A binder for this type II toxin-antitoxin system RelE/ParE family toxin from Sulfurimonas sp. faced a chemically mixed surface. The site lay mostly along helices, where exposed leucines, valine and aromatic rings sat among aspartates, lysines and small polar groups. Covering the greasy parts risked burying polar neighbours without a partner.

Target sequence: MQIIFKDSFSARLDEILDYISEDSVKEALSFNSQLYKKIKDIPLMPYKCRKSTHYNNDNIRDLIFKGYTIAYLVGHEHIVILGILKYRQTF

Starting design, an 89-residue minibinder: SPGLFLIKVVIYEMIKWGEKNGVGKVSKEDFLKLFKETFFELLKDHADEDFIEFEYDIANKELIKILNEEVPEEEVDLKELYEIVKKLR

Predicted structure:
Amino acid sequence: MQIIFKDSFSARLDEILDYISEDSVKEALSFNSQLYKKIKDIPLMPYKCRKSTHYNNDNIRDLIFKGYTIAYLVGHEHIVILGILKYRQTF
Amino acid sequence: SPGLFLIKVVIYEMIKWGEKNGVGKVSKEDFLKLFKETFFELLKDHADEDFIEFEYDIANKELIKILNEEVPEEEVDLKELYEIVKKLR
Repeated sequence: MQIIFKDSFSARLDEILDYISEDSVKEALSFNSQLYKKIKDIPLMPYKCRKSTHYNNDNIRDLIFKGYTIAYLVGHEHIVILGILKYRQTF
Repeated sequence: SPGLFLIKVVIYEMIKWGEKNGVGKVSKEDFLKLFKETFFELLKDHADEDFIEFEYDIANKELIKILNEEVPEEEVDLKELYEIVKKLR
């Protein structure tokens, strides 16, 4: 099962990494590597994460990581990483 | 754009290397080789090799696009490229 990253996710992640790097480049590198490691493990148990609070679709799941929500779609042949946003901003 | 953060970080490290060695410009071929070496060296303590390769493929694809669009010469001025990349989104 392959992983596809939407441009909206990648652009927002770059903004987040730039923000973290203002305090520490090493922390931004660690955040990035840990996040991708979590994402690469999604295909092992695609439905482990909770149903998305932002979409009315059981195949869209929320991965919570360090105060961020990563929304992804469980497709037939692919996992699609839809976006990343601040966890507490949703409600 | 995908990989821009890592491209910026790696180019900054290459500038530090260049200042230490008296190098401000390199050929595109040498630049891409040094970028790969510096990318893997920088990330070796933060991720395993499989994830580093995955992240490198994303960054290298974007880097080649930037070089084709923004650097018409055969040589790359490290500081000039860094300023270009800092302005991209």

All structures and outcomes here were computed, and none was measured experimentally. Each step edited the binder and was compared with the best design so far.

## Step 1: F5->K and H46->Y

Should F5->K and H46->Y be adopted, the model predicted, the target would be held far more weakly. F5, in the binder's first helix, had rested against target L17, D18, S21 and A28. Loop residue H46 had covered target L29 and made a backbone hydrogen bond to S33. The variant could not be placed reliably, and neither edit could yet be blamed alone.

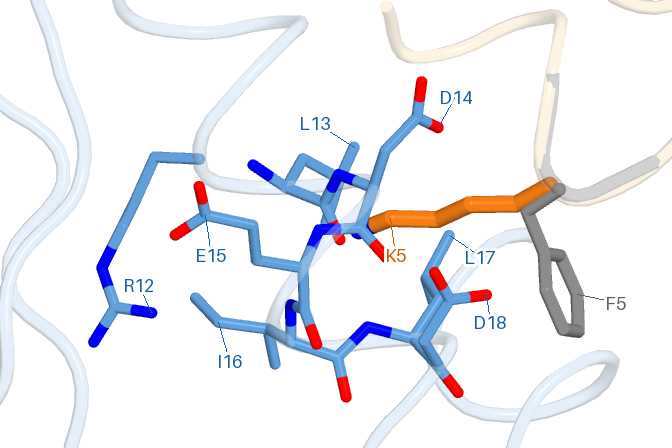
F5->K laid onto the earlier pose near target D14, L17 and D18, with the old side chain gray, the new one orange and target residues blue. Dashes in these pictures mark polar contacts in a single prediction; the discussion ignores those that don't recur across predictions.

## Step 2: F5->K

Swapped alone into the best design so far, F5->K severely impaired predicted binding. Again no dependable pose emerged, so this edit sufficed for a large loss. Although target D18 offered lysine an opposite charge, the patch around L17 and A28 probably needed a broad nonpolar ring.

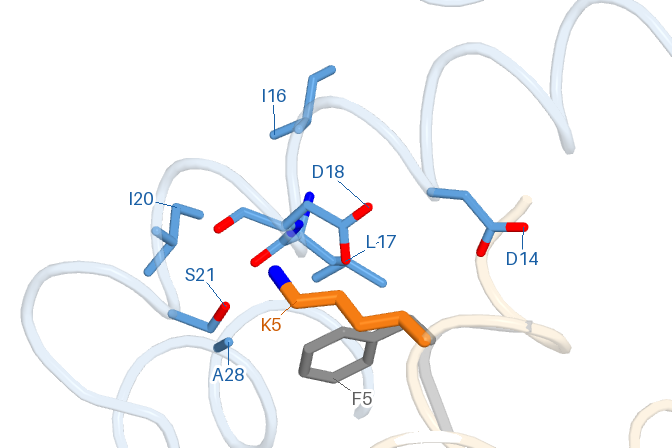
F5->K laid onto the earlier pose, with target L17, D18, S21 and A28.

## Step 3: S1->K and P2->L

The variant with S1->K and P2->L was predicted to be the weaker binder. In the binder's N-terminal loop, S1 had grazed target D14 and P2 had leaned on S10. Both replacements were larger and may have crowded this end, but the uncertain pose left that unconfirmed.

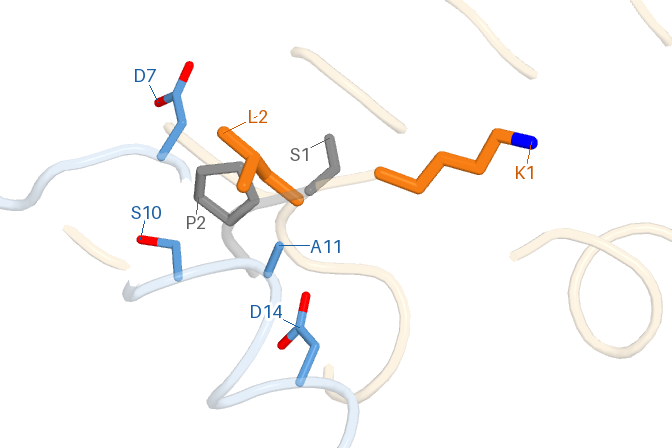
S1->K and P2->L, with target D7, S10, A11 and D14.

## Step 4: P2->A

P2->A rendered the binder more potent in predicted binding, and was carried forward. Proline had sat against target S10, whereas alanine lightly brushed L13, D14, L17 and N32. Removing proline's ring frees the backbone and restores its amide hydrogen, which may have let the N-terminus settle differently. Such light contacts hardly explained the gain themselves.

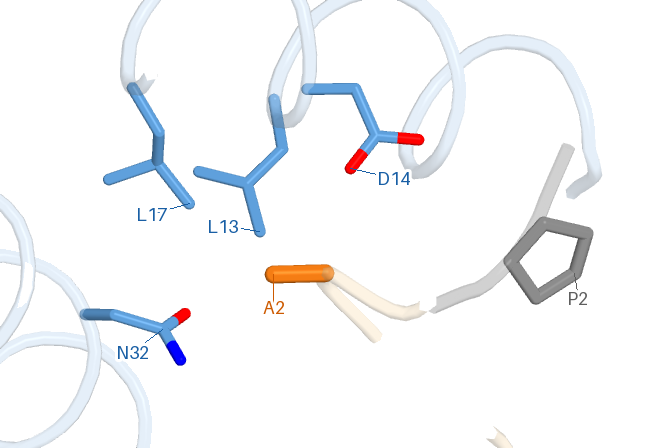
P2->A, with the old binder laid onto the new pose beside target L13, D14, L17 and N32.

## Step 5: S1->N and F5->G

Should S1->N and F5->G be adopted, the expected hold on the target would be far weaker. Binder S1 had skimmed target F5, F9, S10 and L13. Binder F5 now lay across target D14 as well as its earlier partners, with a backbone hydrogen bond to D14. No trustworthy pose remained. Glycine removes the ring and destabilizes helices, making it the likelier cause, though it was not isolated.

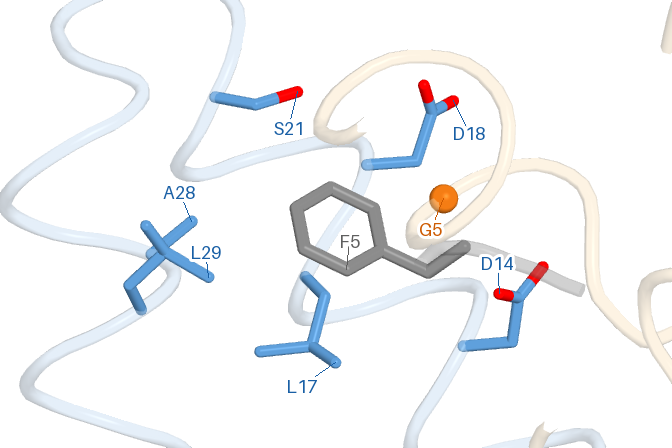
F5->G, with target D14, L17, D18, S21 and A28.

## Step 6: L4->M and E55->D

Introduced together, L4->M and E55->D impaired modelled binding. In the first helix, methionine grazed target D14 just as leucine had. In the third, aspartate kept glutamate's hydrogen bond to target N32, but binder F51 left N32 and S33 and gained contact with K40. The shorter acid may have moved that helix to keep its bond, although the methionine could also have contributed.

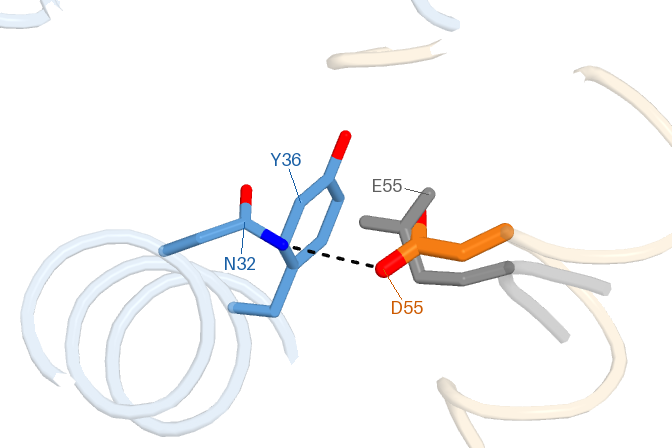
E55->D, with target N32 and Y36.

## Step 7: L6->D and K8->R

The variant carrying L6->D and K8->R was by far the weaker binder in prediction. Both edits lay in the first helix, where L6 had lightly touched target L29 and N32, and K8 had formed a salt bridge with D18. The new pose was unreliable. Arginine preserves the positive charge, so an acid beside the target's leucine was the more plausible culprit.

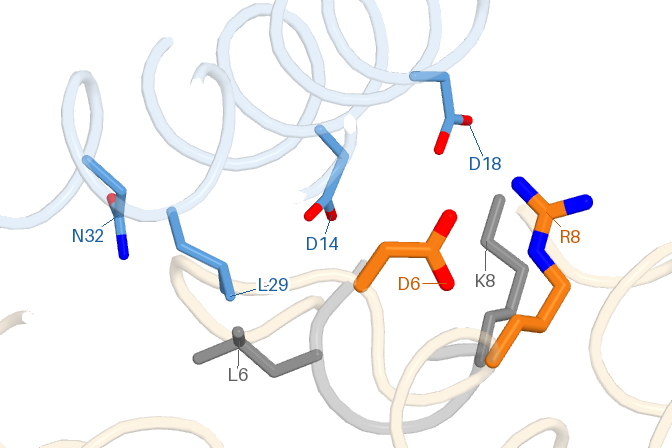
L6->D and K8->R laid onto the earlier pose, with target D14, D18, L29 and N32.

## Step 8: L6->K

L6->K rendered the binder less potent at binding the modelled target. Lysine brushed target L17 and N32 instead of L29 and N32, and the pose shifted. Binder G3 and L4 gained backbone hydrogen bonds to target D14, while F51 lost contact with N32. Together with the aspartate variant, this suggested that position 6 tolerated charge poorly, despite leucine's faint contacts.

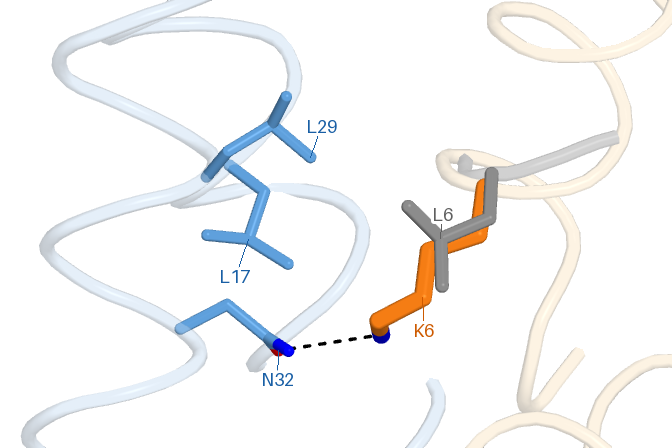
L6->K, with target L17, L29 and N32.

## Step 9: L4->D and D48->E

Were L4->D and D48->E adopted, the predicted grip on the target would weaken. The new aspartate in the first helix came close to target D14, which leucine had merely grazed. Loop position 48 brushed target K37 with either acid, and binder L43 gained contact with L29. Repulsion between the aspartates was a reasonable but unproven explanation.

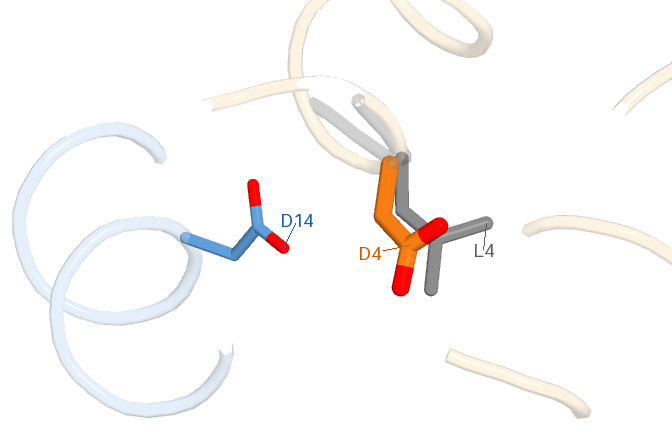
L4->D, with target D14.

## Step 10: L6->Y and F51->Y

Placed in the best design so far, L6->Y and F51->Y greatly impaired computed binding. Y6 pressed on target L29 and hydrogen-bonded to N32. Y51, in the third helix, stayed against target S33 and Y36 and also bonded to N32, where phenylalanine had simply packed. Binder L43 reached L29, but H46 lost its backbone bond to S33. The added bulk and the cost of burying hydroxyls may have outweighed the new bonds.

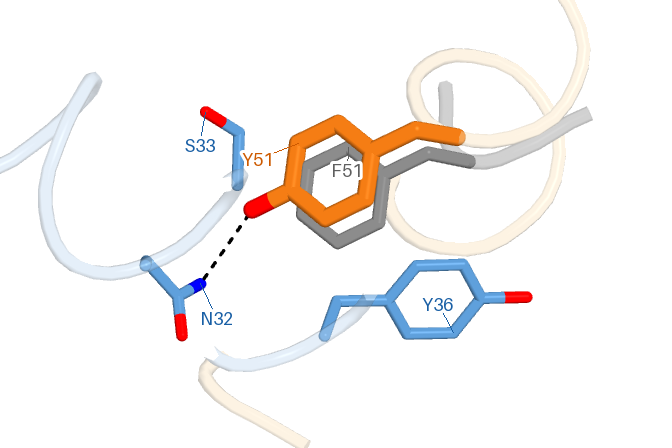
F51->Y, with target N32, S33 and Y36.

## Step 11: H46->F and E62->L

The variant with H46->F and E62->L was the stronger predicted binder, and both edits were kept. Phenylalanine retained histidine's contacts with target K26 and L29 and the backbone bond to S33, while also reaching S30. A nonpolar ring plausibly suited the leucine and the lysine's hydrocarbon stem. Position 62, in the third helix, had no lasting target contact either way, but an effect through the fold remained possible.

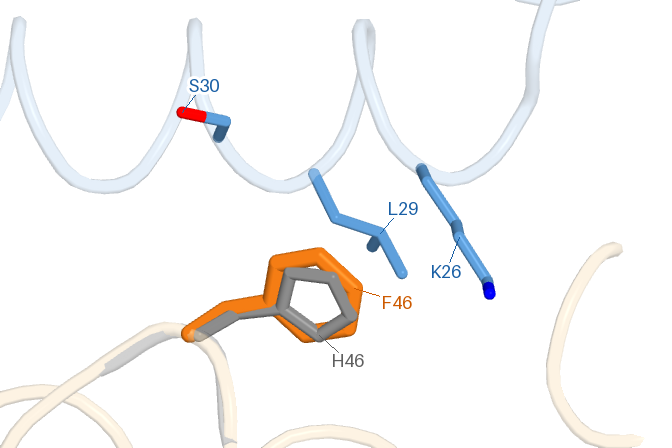
H46->F, with target K26, L29 and S30.

## Step 12: E55->R and R89->K

E55->R and R89->K rendered the binder far less potent in predicted binding. R55 only grazed target N32, giving up glutamate's hydrogen bond. At the binder's C-terminus, R89 had lain against target A11 and D14, forming a salt bridge with the latter, whereas lysine made no stable contact. Binder S1, D50 and F51 also lost their links to target S10, K40 and N32, respectively. The disruption was widespread and could not be assigned to either edit.

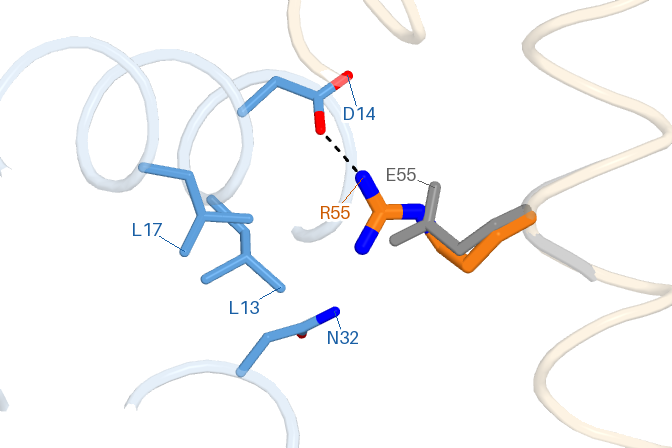
E55->R, with the old binder laid onto the new pose beside target L13, D14, L17 and N32.

## Step 13: D50->E and L88->Y

Should D50->E and L88->Y be adopted, the target would be held about equally tightly, according to the model. Either acid at position 50, in the third helix, formed a salt bridge with target K40, so charge seemed to matter more than length. Position 88, in the C-terminal loop, made no persistent target contact. Neither edit was kept.

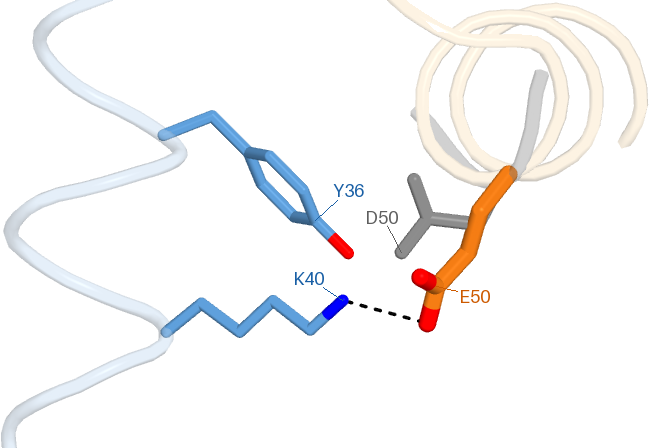
D50->E, with target Y36 and K40.

## Step 14: A2->D and F46->V

Swapped in together, A2->D and F46->V left predicted binding essentially unaltered, and were not retained. D2 lay against target S10, A11 and D14, with backbone hydrogen bonds to S10 and D14, but sat close to D14's like charge. Binder S1 traded its bond to S10 for one to D14 and contact with L13, and G3 also bonded to D14. V46 kept the backbone bond to target S33 but lost the ring's packing. Gains and losses may have cancelled, or the ring may have been dispensable.

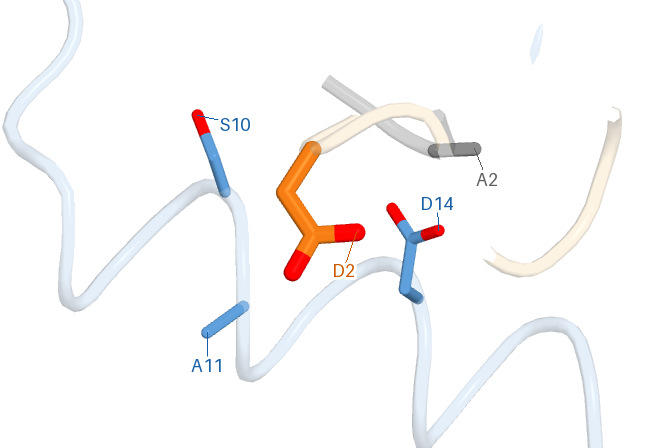
A2->D, with the old binder laid onto the new pose beside target S10, A11 and D14.

## Step 15: E41->N and A47->G

The variant built with E41->N and A47->G was predicted to be the stronger binder, and became the best design so far. Position 41, in the second helix, had no sustained target contact before or after, and loop position 47 still only brushed target S33. The contacts did not explain the gain. Glycine may have eased the turn beside binder F46, or removing a charge may have helped.

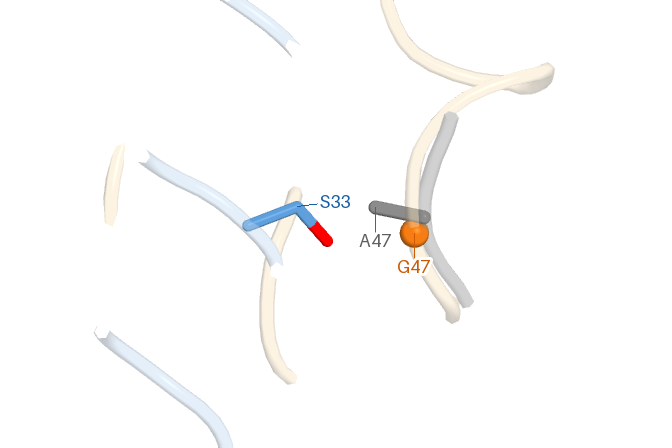
A47->G, with target S33.

## Step 16: D50->E

D50->E alone rendered the binder neither more nor less potent in the prediction, and was not kept. In this background, aspartate hydrogen-bonded to target Y36, while the longer glutamate formed a salt bridge with K40. The two polar partners appeared roughly interchangeable.

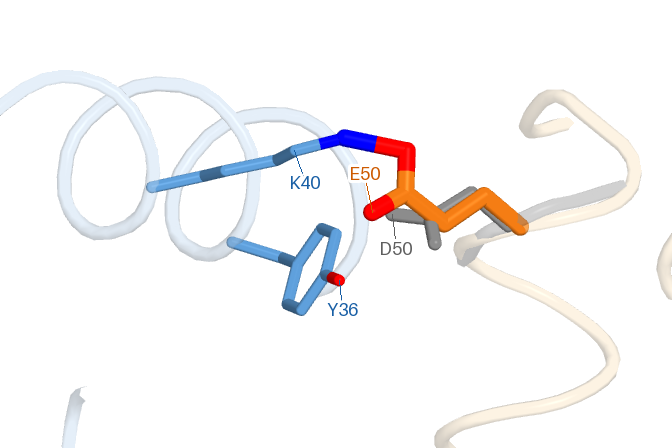
D50->E, with target Y36 and K40.

## Step 17: G3->A and L78->F

With G3->A and L78->F adopted, the expected hold on the target would stay about the same. Position 3, in the first helix, skimmed target D14 with or without a methyl group. Position 78, in the fourth helix, had no regular target contact. Both were set aside.

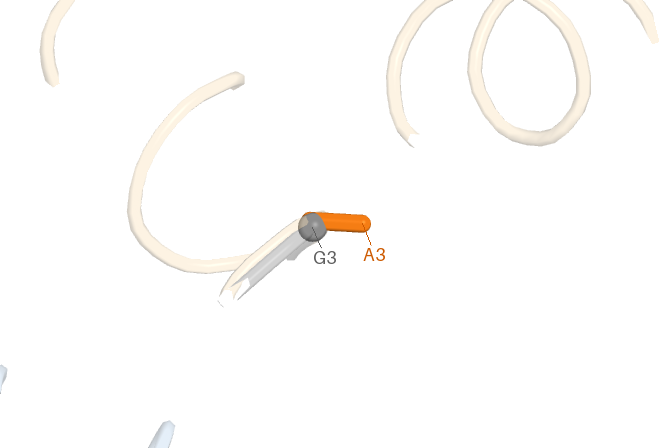
G3->A, with no target residue close enough to be drawn.

## Step 18: F54->N

Introduced into the best design so far, F54->N impaired predicted binding. From the binder's third helix, phenylalanine had rested against target F5 and Y36, but asparagine reached only Y36. The small polar amide was probably a poor substitute for a ring spanning both aromatic residues.

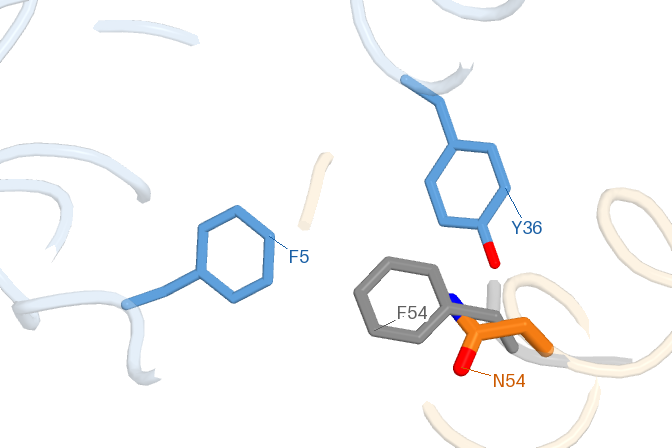
F54->N, with target F5 and Y36.

## The resulting design and the target's preferences

The best design overall came from step 15 and carried P2->A, E41->N, H46->F, A47->G and E62->L. Its predicted binding was far better than the starting design's, and its interface was modelled with confidence.

Final sequence: SAGLFLIKVVIYEMIKWGEKNGVGKVSKEDFLKLFKETFFNLLKDFGDEDFIEFEYDIANKLLIKILNEEVPEEEVDLKELYEIVKKLR

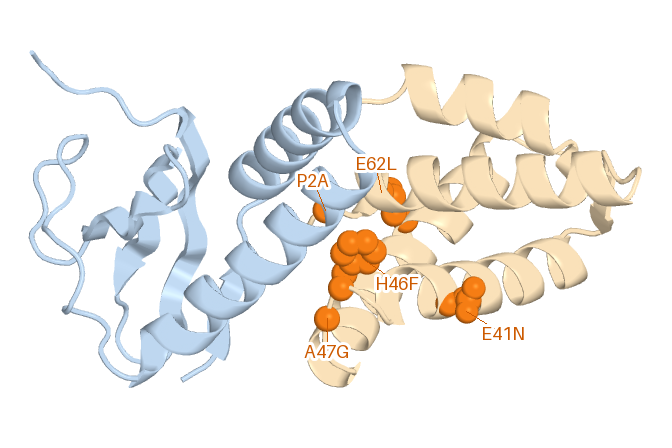
The final complex, with the target pale blue, the binder pale orange and side chains that differ from the start as orange spheres.

The predictions favored nonpolar anchors, most clearly binder F5 against target L17 and A28, and binder F54 across target F5 and Y36. Binder F51 covered target N32, S33 and Y36, and F46 covered K26, L29 and S30, though their evidence came from paired edits. Binder V9 and L42, against target V25 and L29, were never varied.

Around these, the favored design placed complementary polar groups: binder K8 and R89 formed salt bridges with target D18, E55 bonded to N32, and S1 made a backbone bond to S10. Either acid served at binder position 50. Alanine beat proline at position 2, and leucine fared best of the residues tried at position 6.

The predictions argued against lysine at binder positions 5 and 6 and against replacing the ring at 54 with a small amide. More tentatively, they disfavored an acid at 4, tyrosines together at 6 and 51, and shortening or reversing the charge of E55. Extra hydrogen bonds were no guarantee of better predicted binding.